# Interface edits in an antibody Fv against a PTS ascorbate transporter subunit IIB

## The starting interface

The starting design was an antibody Fv of 233 residues, modelled against the PTS ascorbate transporter subunit IIB of Aerococcus christensenii. All structures and outcomes described here came from computational prediction, and none was measured at the bench.

Target sequence: MLKIVAACGNGMGSSLMVKLKIESVCQEMGIDAHIDHMSIGDAKNVYRNYDIIICSQALLHNFSQLENIKVIGLRNLLSTEEIKEKFIENDIK

Starting design: VH: EVQLVQSGAEVKKPGESLRISCKGSGYTFTKHYIEWVRQMPGKGLEWMGDIRPGFSRKTYSPSFQGHVTISADKSISTAYLQWSSLKASDTAMYYCARDRTSNPYAFEYWGQGTLVTVSS VL: DIVMTQTPLSLPVTPGEPASISCKSSQSLFREDVGKDDLTWYLQKPGQSPQLLIYWASKRASGVPDRFSGSGSGTDFTLKISRVEAEDVGVYYCQNFINNRATFGQGTKLEIK

Here is the predicted structure of the unmutated complex.
């Protein structure tokens, strides 16, 4: 089971919507995943509990020095099409 | 160095088809969007749409949907803008652009433009 | 669609004098996902492609002189040039990418008088 966290720069509301979109994509693609949502800062503190961080592409630099974790940036965080593309591109199964 | 090189100027008649090109180099072509921007003579900039070449996923401005087709050939790192039937009102300069790495909403790299003239 | 309104549309300036351009949007440009305003400024010099000046409302792009500064938030933004030089002539555009669509202001033509 993959552990995924949606991280947002301005609080929990935006990250919740991204979480819901990721859940929808995982269901469509048949991926067994648990998805959490939190702030960028919280995600940096607990990233070792996760396989994947998903955030805005503009915020990828916040995670640049983390090891043993895949970080995926989205231009449109509410686009299920973009999430699927990024999962395929990063070999997420 | 990131570069976007566009095809040369075109002179066409109404009703003719046209495809213009934008070749990207100096970066991974399939990892970035190519944006298309129109500038009618003496007018401002208008966003037409974009494409993510790796997946052929496209977005069109409502003003241009159904009028133009955006496409790409990732094997030669080239994006295209095409019309099946040109109108005189399509006379304009057409730019392609790519985002800034640290801000996907700002267009840092621009092609030199392709002037399209459509007249009887 | 978000309407971007620039004022003035024409801005004649004397070299060495300051210049100020306003850009107002019909909706907030604040991106909660990033925590920044999605407002970008471009300069299009005569006969050239547009060039990026300012992004995130106030961040200067690489190579842009520090006489250019951007400010504002929400719906009201300003580009300032502390001392206009001859090379600054051209058309200035503001832009946002809210709702997965780029929208430009109508442009402000800066000229030497």
């Amino acid at each position: 089971m993959l552990k995924i966290v949606a991280a947002c720069g301005n609080g929990m509301g935006s990250s919740l919507m991204v979480k819901l979109k990721i859940e929808s994509v995982c269901q469509e693609m048949g991926i067994d995943a648990h998805i959490d949502h939190m702030s960028i800062g919280d995600a940096k503190n607990v990233y070792r509990n996760y396989d994947i961080i998903i955030c805005s592409q503009a915020l990828l630099h916040n995670f640049s020095q983390l090891e043993n974790i895949k970080v995926i940036g989205l231009r449109n965080l509410l686009s299920t099409e973009e999430i699927k593309e990024k999962f395929i591109e990063n070999d997420i199964k | 160095e990131v570069q976007l090189v566009q095809s040369g100027a075109e002179v066409k008649k109404p009703g003719e088809s046209l495809r213009i090109s934008c070749k990207g180099s100096g970066y991974t072509f399939t990892k970035h969007y190519i944006e298309w921007v129109r500038q009618m003579p003496g007018k401002g900039l208008e966003w037409m749409g974009d494409i993510r070449p790796g997946f052929s996923r496209k977005t069109y401005s409502p003003s241009f949907q159904g009028h133009v087709t955006i496409s790409a050939d990732k094997s030669i790192s080239t994006a295209y803008l095409q019309w099946s039937s040109l109108k005189a009102s399509d006379t304009a300069m057409y730019y392609c652009a790519r985002d800034r790495t640290s801000n996907p909403y700002a267009f840092e790299y621009w092609g030199q433009g392709t002037l399209v003239t459509v007249s009887s | 669609d978000i309407v971007m309104t620039q004022t003035p549309l024409s801005l004649p300036v004397t070299p060495g004098e300051p210049a100020s351009i306003s850009c107002k949007s019909s909706q907030s440009l604040f991106r909660e996902d990033v925590g920044k305003d999605d407002l970008t400024w471009y300069l299009q010099k005569p006969g050239q492609s547009p060039q990026l000046l300012i992004y995130w409302a106030s961040k200067r792009a690489s190579g842009v002189p520090d006489r250019f500064s951007g400010s504002g938030s929400g719906t009201d933004f300003t580009l300032k040039i502390s001392r206009v030089e001859a090379e600054d002539v051209g058309v200035y555009y503001c832009q946002n990418f809210i709702n997965n669509r780029a929208t430009f202001g109508q442009g402000t033509k800066l000229e030497i008088k």

Residues are numbered sequentially along each chain, not by an antibody scheme. Binder residues are marked heavy or light, and unmarked residues belong to the target.

The Fv closed around R75, a loop residue of the target. Heavy E35 and heavy D50 formed salt bridges with it, while heavy Y33, heavy P104, heavy Y105 and light F97 packed against it. To one side, heavy K31, heavy R52, heavy F55 and heavy R57 met the largely acidic helix from E81 to E89. To the other, CDR-L1 lay along G9 and N10 and reached A58, L59 and L77.

Each mutant carried two edits and was compared with the baseline, the best design up to that point.

## The R75 pocket and its neighbouring loops

Heavy Y33W/light N100D was predicted to improve binding greatly. Light N100, in CDR-L3, had only grazed R75 and N76, whereas the aspartate formed a salt bridge with R75 and both packed against and hydrogen-bonded to N76. Heavy W33, in CDR-H1, lay against R75 as the tyrosine had. Heavy F55 lost contact with I88, and heavy R57 with E82. A new carboxylate beside the arginine was the likelier source of the gain, although the edits were not separated. This mutant became the baseline.

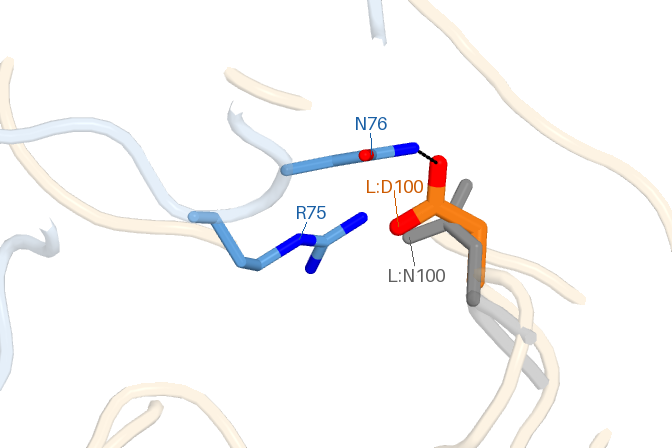
Light N100D is shown with R75 and N76, with the old side chain in gray, the new one in orange and target residues in blue. Throughout, dashed lines are the polar contacts of just the one model drawn; the discussion ignores those that don't recur across predictions.

With heavy T101L/light E32D, predicted affinity rose. Heavy T101, in CDR-H3, had scarcely reached Q57, and the leucine made a backbone hydrogen bond to it. Because the bond used the main chain, the leucine may have acted through loop shape. In CDR-L1, light D32 gave up the glutamate's backbone bond with N10 and only brushed G9, N10 and S14. One bond was thus traded for another, which did not by itself explain the gain. Both edits were carried forward.

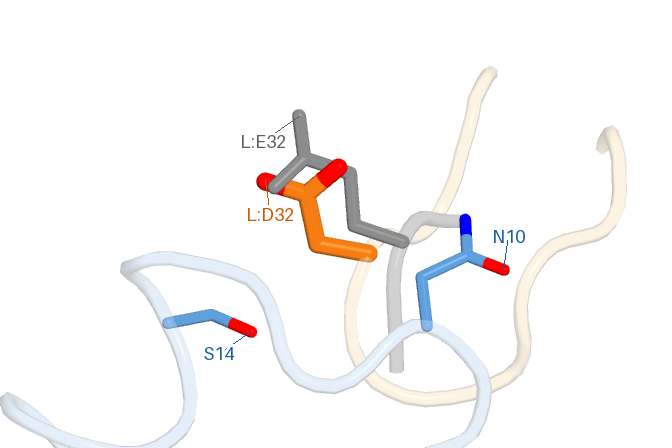
Light E32D is shown beside N10 and S14.

Heavy W33Y/L101E was about level with the baseline by the score. The restored tyrosine still packed against R75, and heavy E101 kept the backbone bond to Q57. Heavy F55 shifted from K86 to I88, heavy K31 lost its salt bridge with E89, and light D33 left L77. Unless the edits cancelled, either ring could serve at heavy 33, and the bond at heavy 101 did not require leucine. The baseline was unchanged.

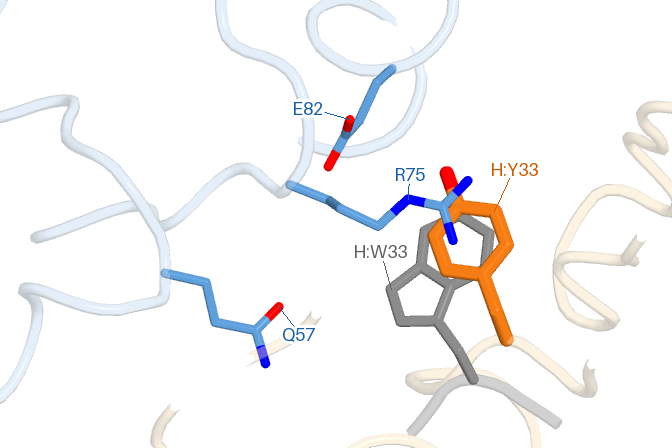
Heavy W33Y is shown with Q57, R75 and E82.

Heavy S102W/light R31D was expected to hurt binding. The tryptophan reached L60 and H61, where the CDR-H3 serine had merely grazed A58. Light R31 had been at the fringe of R75, and the aspartate made no lasting contact. New hydrogen bonds joined heavy S56 to E85 and heavy D99 to Q57. However, heavy L101 lost its bond to Q57, and light D33 exchanged its backbone-to-backbone bond with G9 for another hydrogen bond to that backbone. The added bulk may have displaced neighbouring loops, and neither edit was kept.

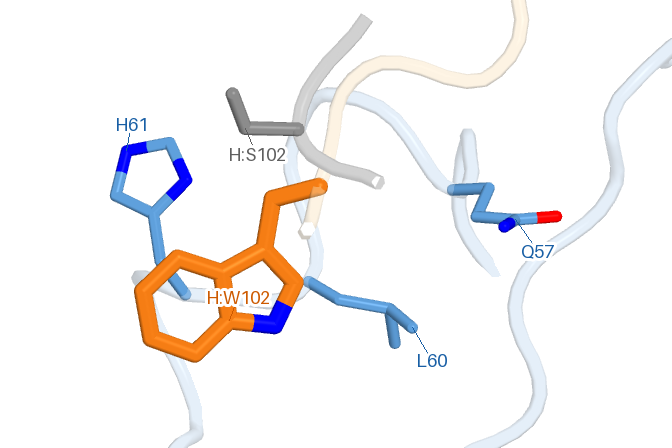
Heavy S102W is shown with Q57, L60 and H61.

## CDR-H2, CDR-H3 and the CDR-L1 tip

Predicted affinity fell sharply with heavy S56D/P104A. Heavy P104 had packed against Q57, A58 and R75, but alanine only skimmed the first two. Heavy S56 had lightly touched E85, and the aspartate found no stable partner. The salt bridge from heavy K31 to E89 also disappeared. Removing the proline probably cost both packing and loop rigidity, while an acid next to an acidic helix may have added repulsion. The mutant was set aside.

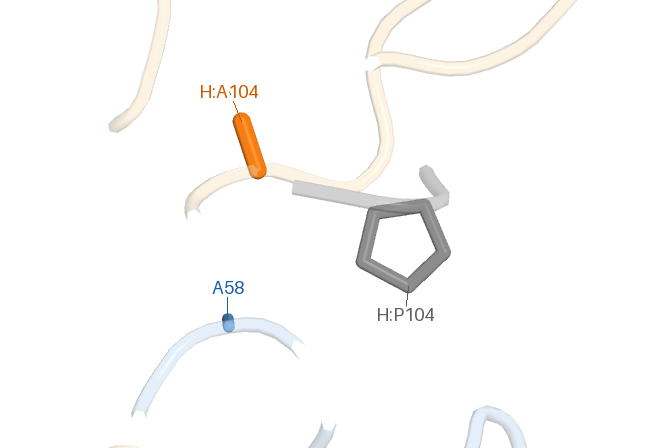
Heavy P104A is shown near A58, with the old binder superposed on the new pose.

Heavy W33Y/G54Q was far inferior by the score. No reliable pose was obtained, so there were no new contacts to examine. Heavy W33 had packed against R75, and heavy G54 had made no consistent contact. Since tyrosine at heavy 33 had already been tolerated, suspicion fell on the glutamine. Glycine can adopt backbone angles that other residues disfavor, and the CDR-H2 turn may have relied on this. The baseline stood.

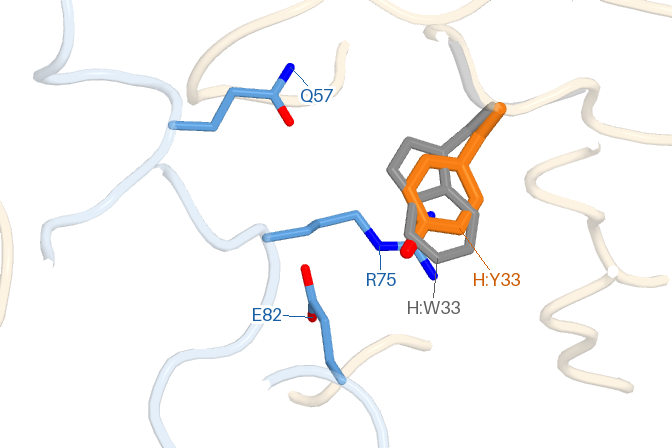
Heavy W33Y is shown with Q57, R75 and E82, with the mutant superposed on the earlier design's pose.

Heavy Y105E/light D33S was predicted to impair binding severely. Heavy Y105 had packed against R75 and hydrogen-bonded to its backbone, while light D33 had paired with the G9 backbone and touched L77. The mutant could not be placed with confidence. Glutamate offered a charge complementary to R75 but no ring to lie against it, and serine may have changed how CDR-L1 was held. Either could have been responsible, and both were discarded.

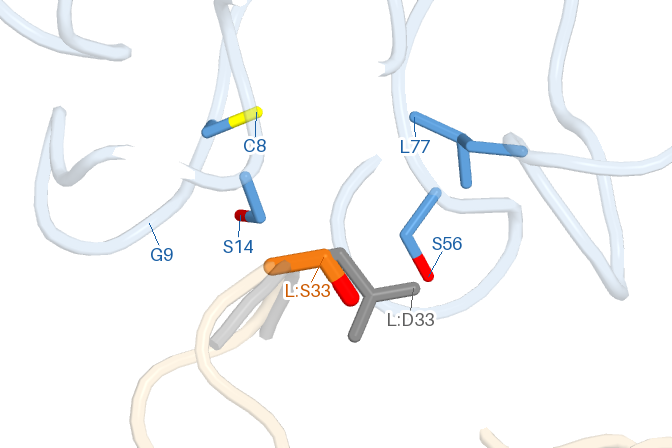
Light D33S is shown with C8, G9, S14, S56 and L77, with the mutant overlaid on the earlier design's pose.

For heavy R57T/Y105R, predicted affinity dropped steeply, and the pose was again uncertain. Heavy R57 had sat close to the like charge of R75, but any relief from removing it did not rescue the pair. Threonine would also be unable to form the salt bridge with E85 seen in the starting design. At heavy 105, arginine replaced the ring beside R75 with a positive charge. Poor results with both charges there suggested a need for the tyrosine, though each had come with a second edit. Neither change was retained.

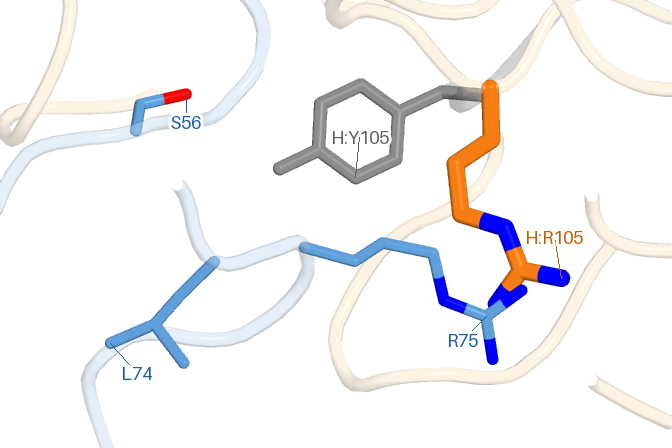
Heavy Y105R is shown with S56, L74 and R75, with the mutant placed on the earlier design's pose.

Heavy P104A/light G35S was expected to hurt binding badly. The edits removed the proline that had rested on Q57, A58 and R75 and added a side chain to a CDR-L1 glycine at the edge of N10. No dependable binding mode emerged. This second large loss involving heavy P104A strengthened the case for the proline, without clearing the serine. The baseline remained in place.

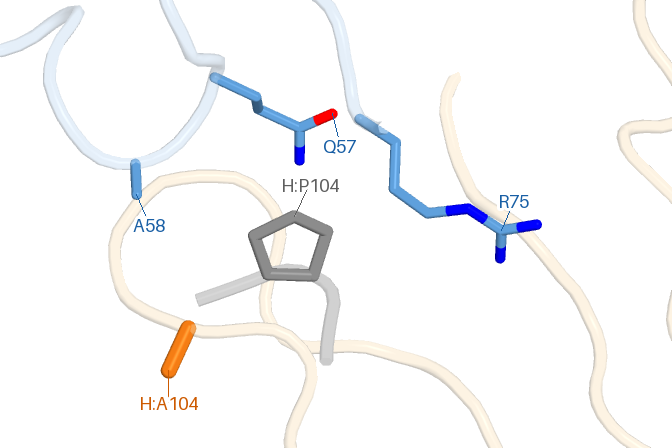
Heavy P104A is shown with Q57, A58 and R75, with the mutant superposed on the earlier design's pose.

By the score, heavy R57N/D99L was markedly inferior. Its pose was too uncertain to yield contacts. Asparagine, like threonine before it, removed the heavy R57 charge near R75 but also lacked the reach and charge to pair with the acidic helix. Heavy D99 had only skirted Q57, yet leucine there may have disturbed a polar site at the base of CDR-H3. The edits were dropped.

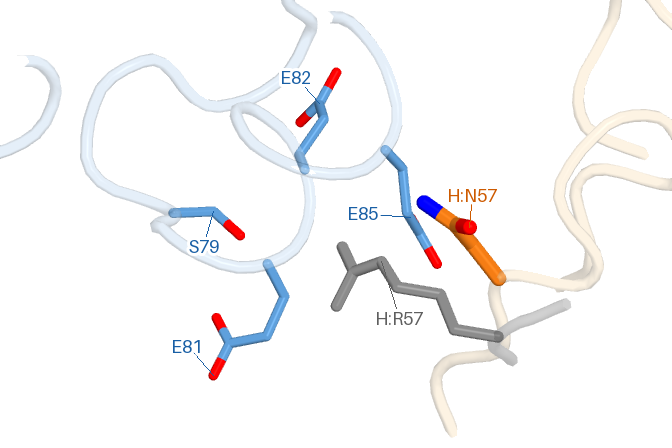
Heavy R57N is shown with S79, E81, E82 and E85, with the mutant overlaid on the earlier design's pose.

## The E89 helix, the N10 loop and the acids around R75

Heavy W33Y/R52Y was predicted to improve binding. Heavy R52, in CDR-H2, had formed a salt bridge with E89 but lay close to the positive K86. Tyrosine hydrogen-bonded to both and packed against E89, while heavy Y33 kept the contact with R75. Heavy F55 moved from K86 to I88, heavy D99 bonded to Q57, and light D32 gained a hydrogen bond to N10. Heavy R57 no longer crowded R75, although heavy K31 lost its salt bridge.

Heavy W33Y had brought no gain in its earlier pairings, so heavy R52Y was the more probable cause. A neutral hydroxyl, able to donate and accept hydrogen bonds, plausibly suited adjacent opposite charges. This mutant became the baseline.

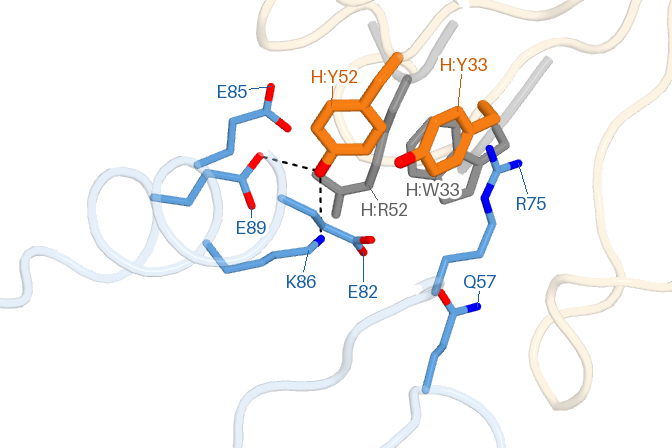
Heavy R52Y and heavy W33Y are shown with Q57, R75, E82, E85, K86 and E89.

Predicted affinity fell with heavy E35W/light G35L. The salt bridge from heavy E35 to R75 gave way to a glancing tryptophan contact. Light L35 packed against G9, which the glycine had hardly touched, and light D33 regained L77. However, light F30 and light D32 lost contacts with N10, light V34 left A58, and heavy R57 again approached R75. The new packing apparently did not offset a lost charge pair and a disturbed CDR-L1, and the mutant was not kept.

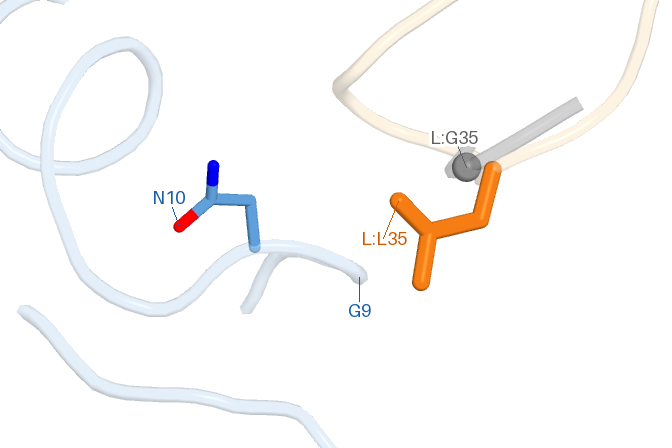
Light G35L is shown with G9 and N10.

Heavy G54K/light D32E was inferior by the score. The lysine packed against E89 without forming a salt bridge. Light D32 had by now held N10 through a backbone-to-backbone bond and a second hydrogen bond, and the longer glutamate lost both and rested on G11 instead. The result agreed with the earlier gain accompanying light E32D and the earlier loss accompanying heavy G54Q, so either edit could have contributed. The baseline was retained.

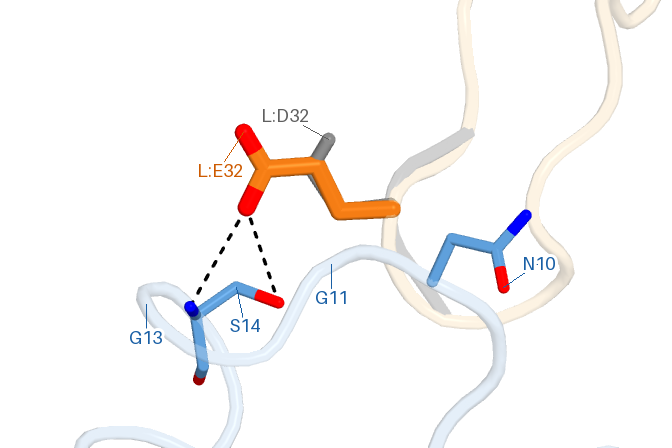
Light D32E is shown with N10, G11, G13 and S14.

Heavy E35Y/light D100E was expected to hurt binding. The tyrosine replaced the salt bridge to R75 with a hydrogen bond. Light E100 formed a salt bridge with R75, which the aspartate lacked in this baseline, and kept the packing on N76 but lost the hydrogen bond to it. Heavy R57 also moved back toward R75. An acid on the light chain apparently could not stand in for the one at heavy 35, and neither edit was adopted.

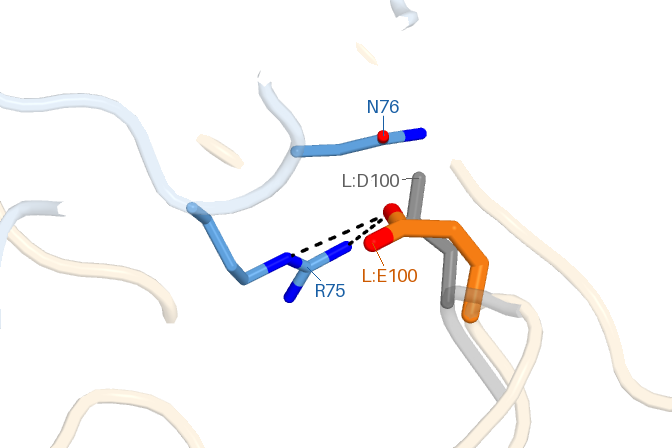
Light D100E is shown with R75 and N76.

Heavy D50G/Y52D was predicted to impair binding strongly. Glycine abolished the salt bridge from heavy D50 to R75. Heavy D52 lost the tyrosine's bonds to K86 and E89 and placed a negative charge near E85. Heavy F55 also left I88, and heavy D99 and heavy L101 both released Q57. Lost attraction and new repulsion probably acted together, and the baseline stayed as it was.

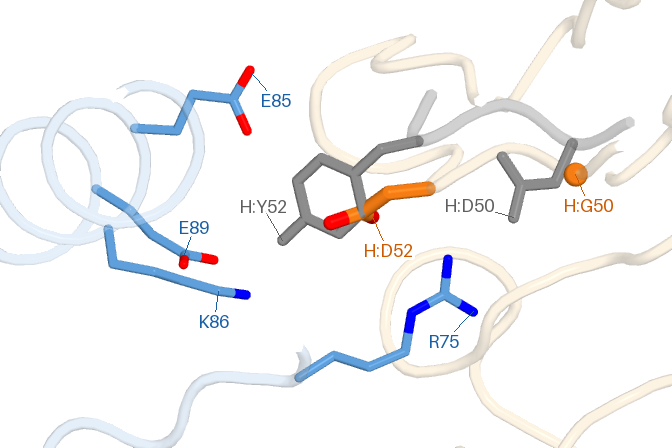
Heavy Y52D and heavy D50G are shown with R75, E85, K86 and E89.

## The final design and what the predictions favored

The best design overall was the heavy W33Y/R52Y mutant. Because heavy 33 had returned to tyrosine, it differed from the start by heavy R52Y/T101L and light E32D/N100D. It was far superior to the starting design by the score, and its interface was predicted with confidence.

Final design: VH: EVQLVQSGAEVKKPGESLRISCKGSGYTFTKHYIEWVRQMPGKGLEWMGDIYPGFSRKTYSPSFQGHVTISADKSISTAYLQWSSLKASDTAMYYCARDRLSNPYAFEYWGQGTLVTVSS VL: DIVMTQTPLSLPVTPGEPASISCKSSQSLFRDDVGKDDLTWYLQKPGQSPQLLIYWASKRASGVPDRFSGSGSGTDFTLKISRVEAEDVGVYYCQNFINDRATFGQGTKLEIK

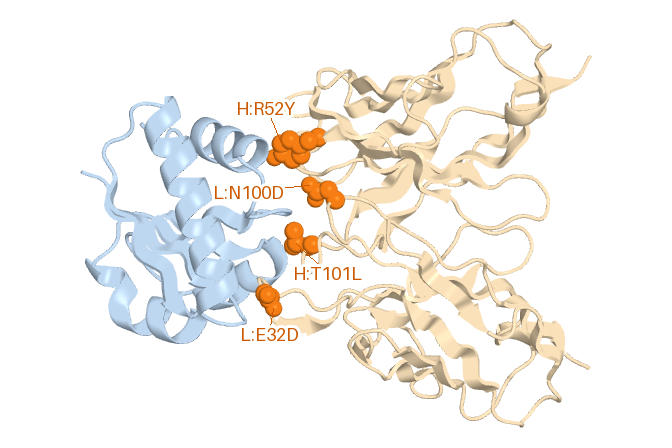
The whole final complex is shown with the target in pale blue, the binder in pale orange and side chains that differ from the start as orange spheres.

Since every edit was tested in a pair, preferences at single positions remained inferences. Above all, the predictions favored enclosing R75 with acids and rings: heavy E35 and heavy D50 for salt bridges, and heavy P104, heavy Y105, light F97 and tyrosine or tryptophan at heavy 33 for packing. Along the helix, they favored a neutral hydrogen-bonding ring at heavy 52 for K86 and E89, with heavy F55 for packing and heavy R57 for pairing with E85. Short acids were preferred at light 32 and light 100 for hydrogen bonds to N10 and N76, while Q57 was held by heavy D99 and the backbone of heavy 101.

The predictions argued against removing the heavy-chain acids around R75, replacing heavy P104, heavy Y105 or heavy R57, and placing acids near E85. They also disfavored bulk at heavy 102 and side chains in place of the glycines at heavy 54 and light 35, even where these made new contacts.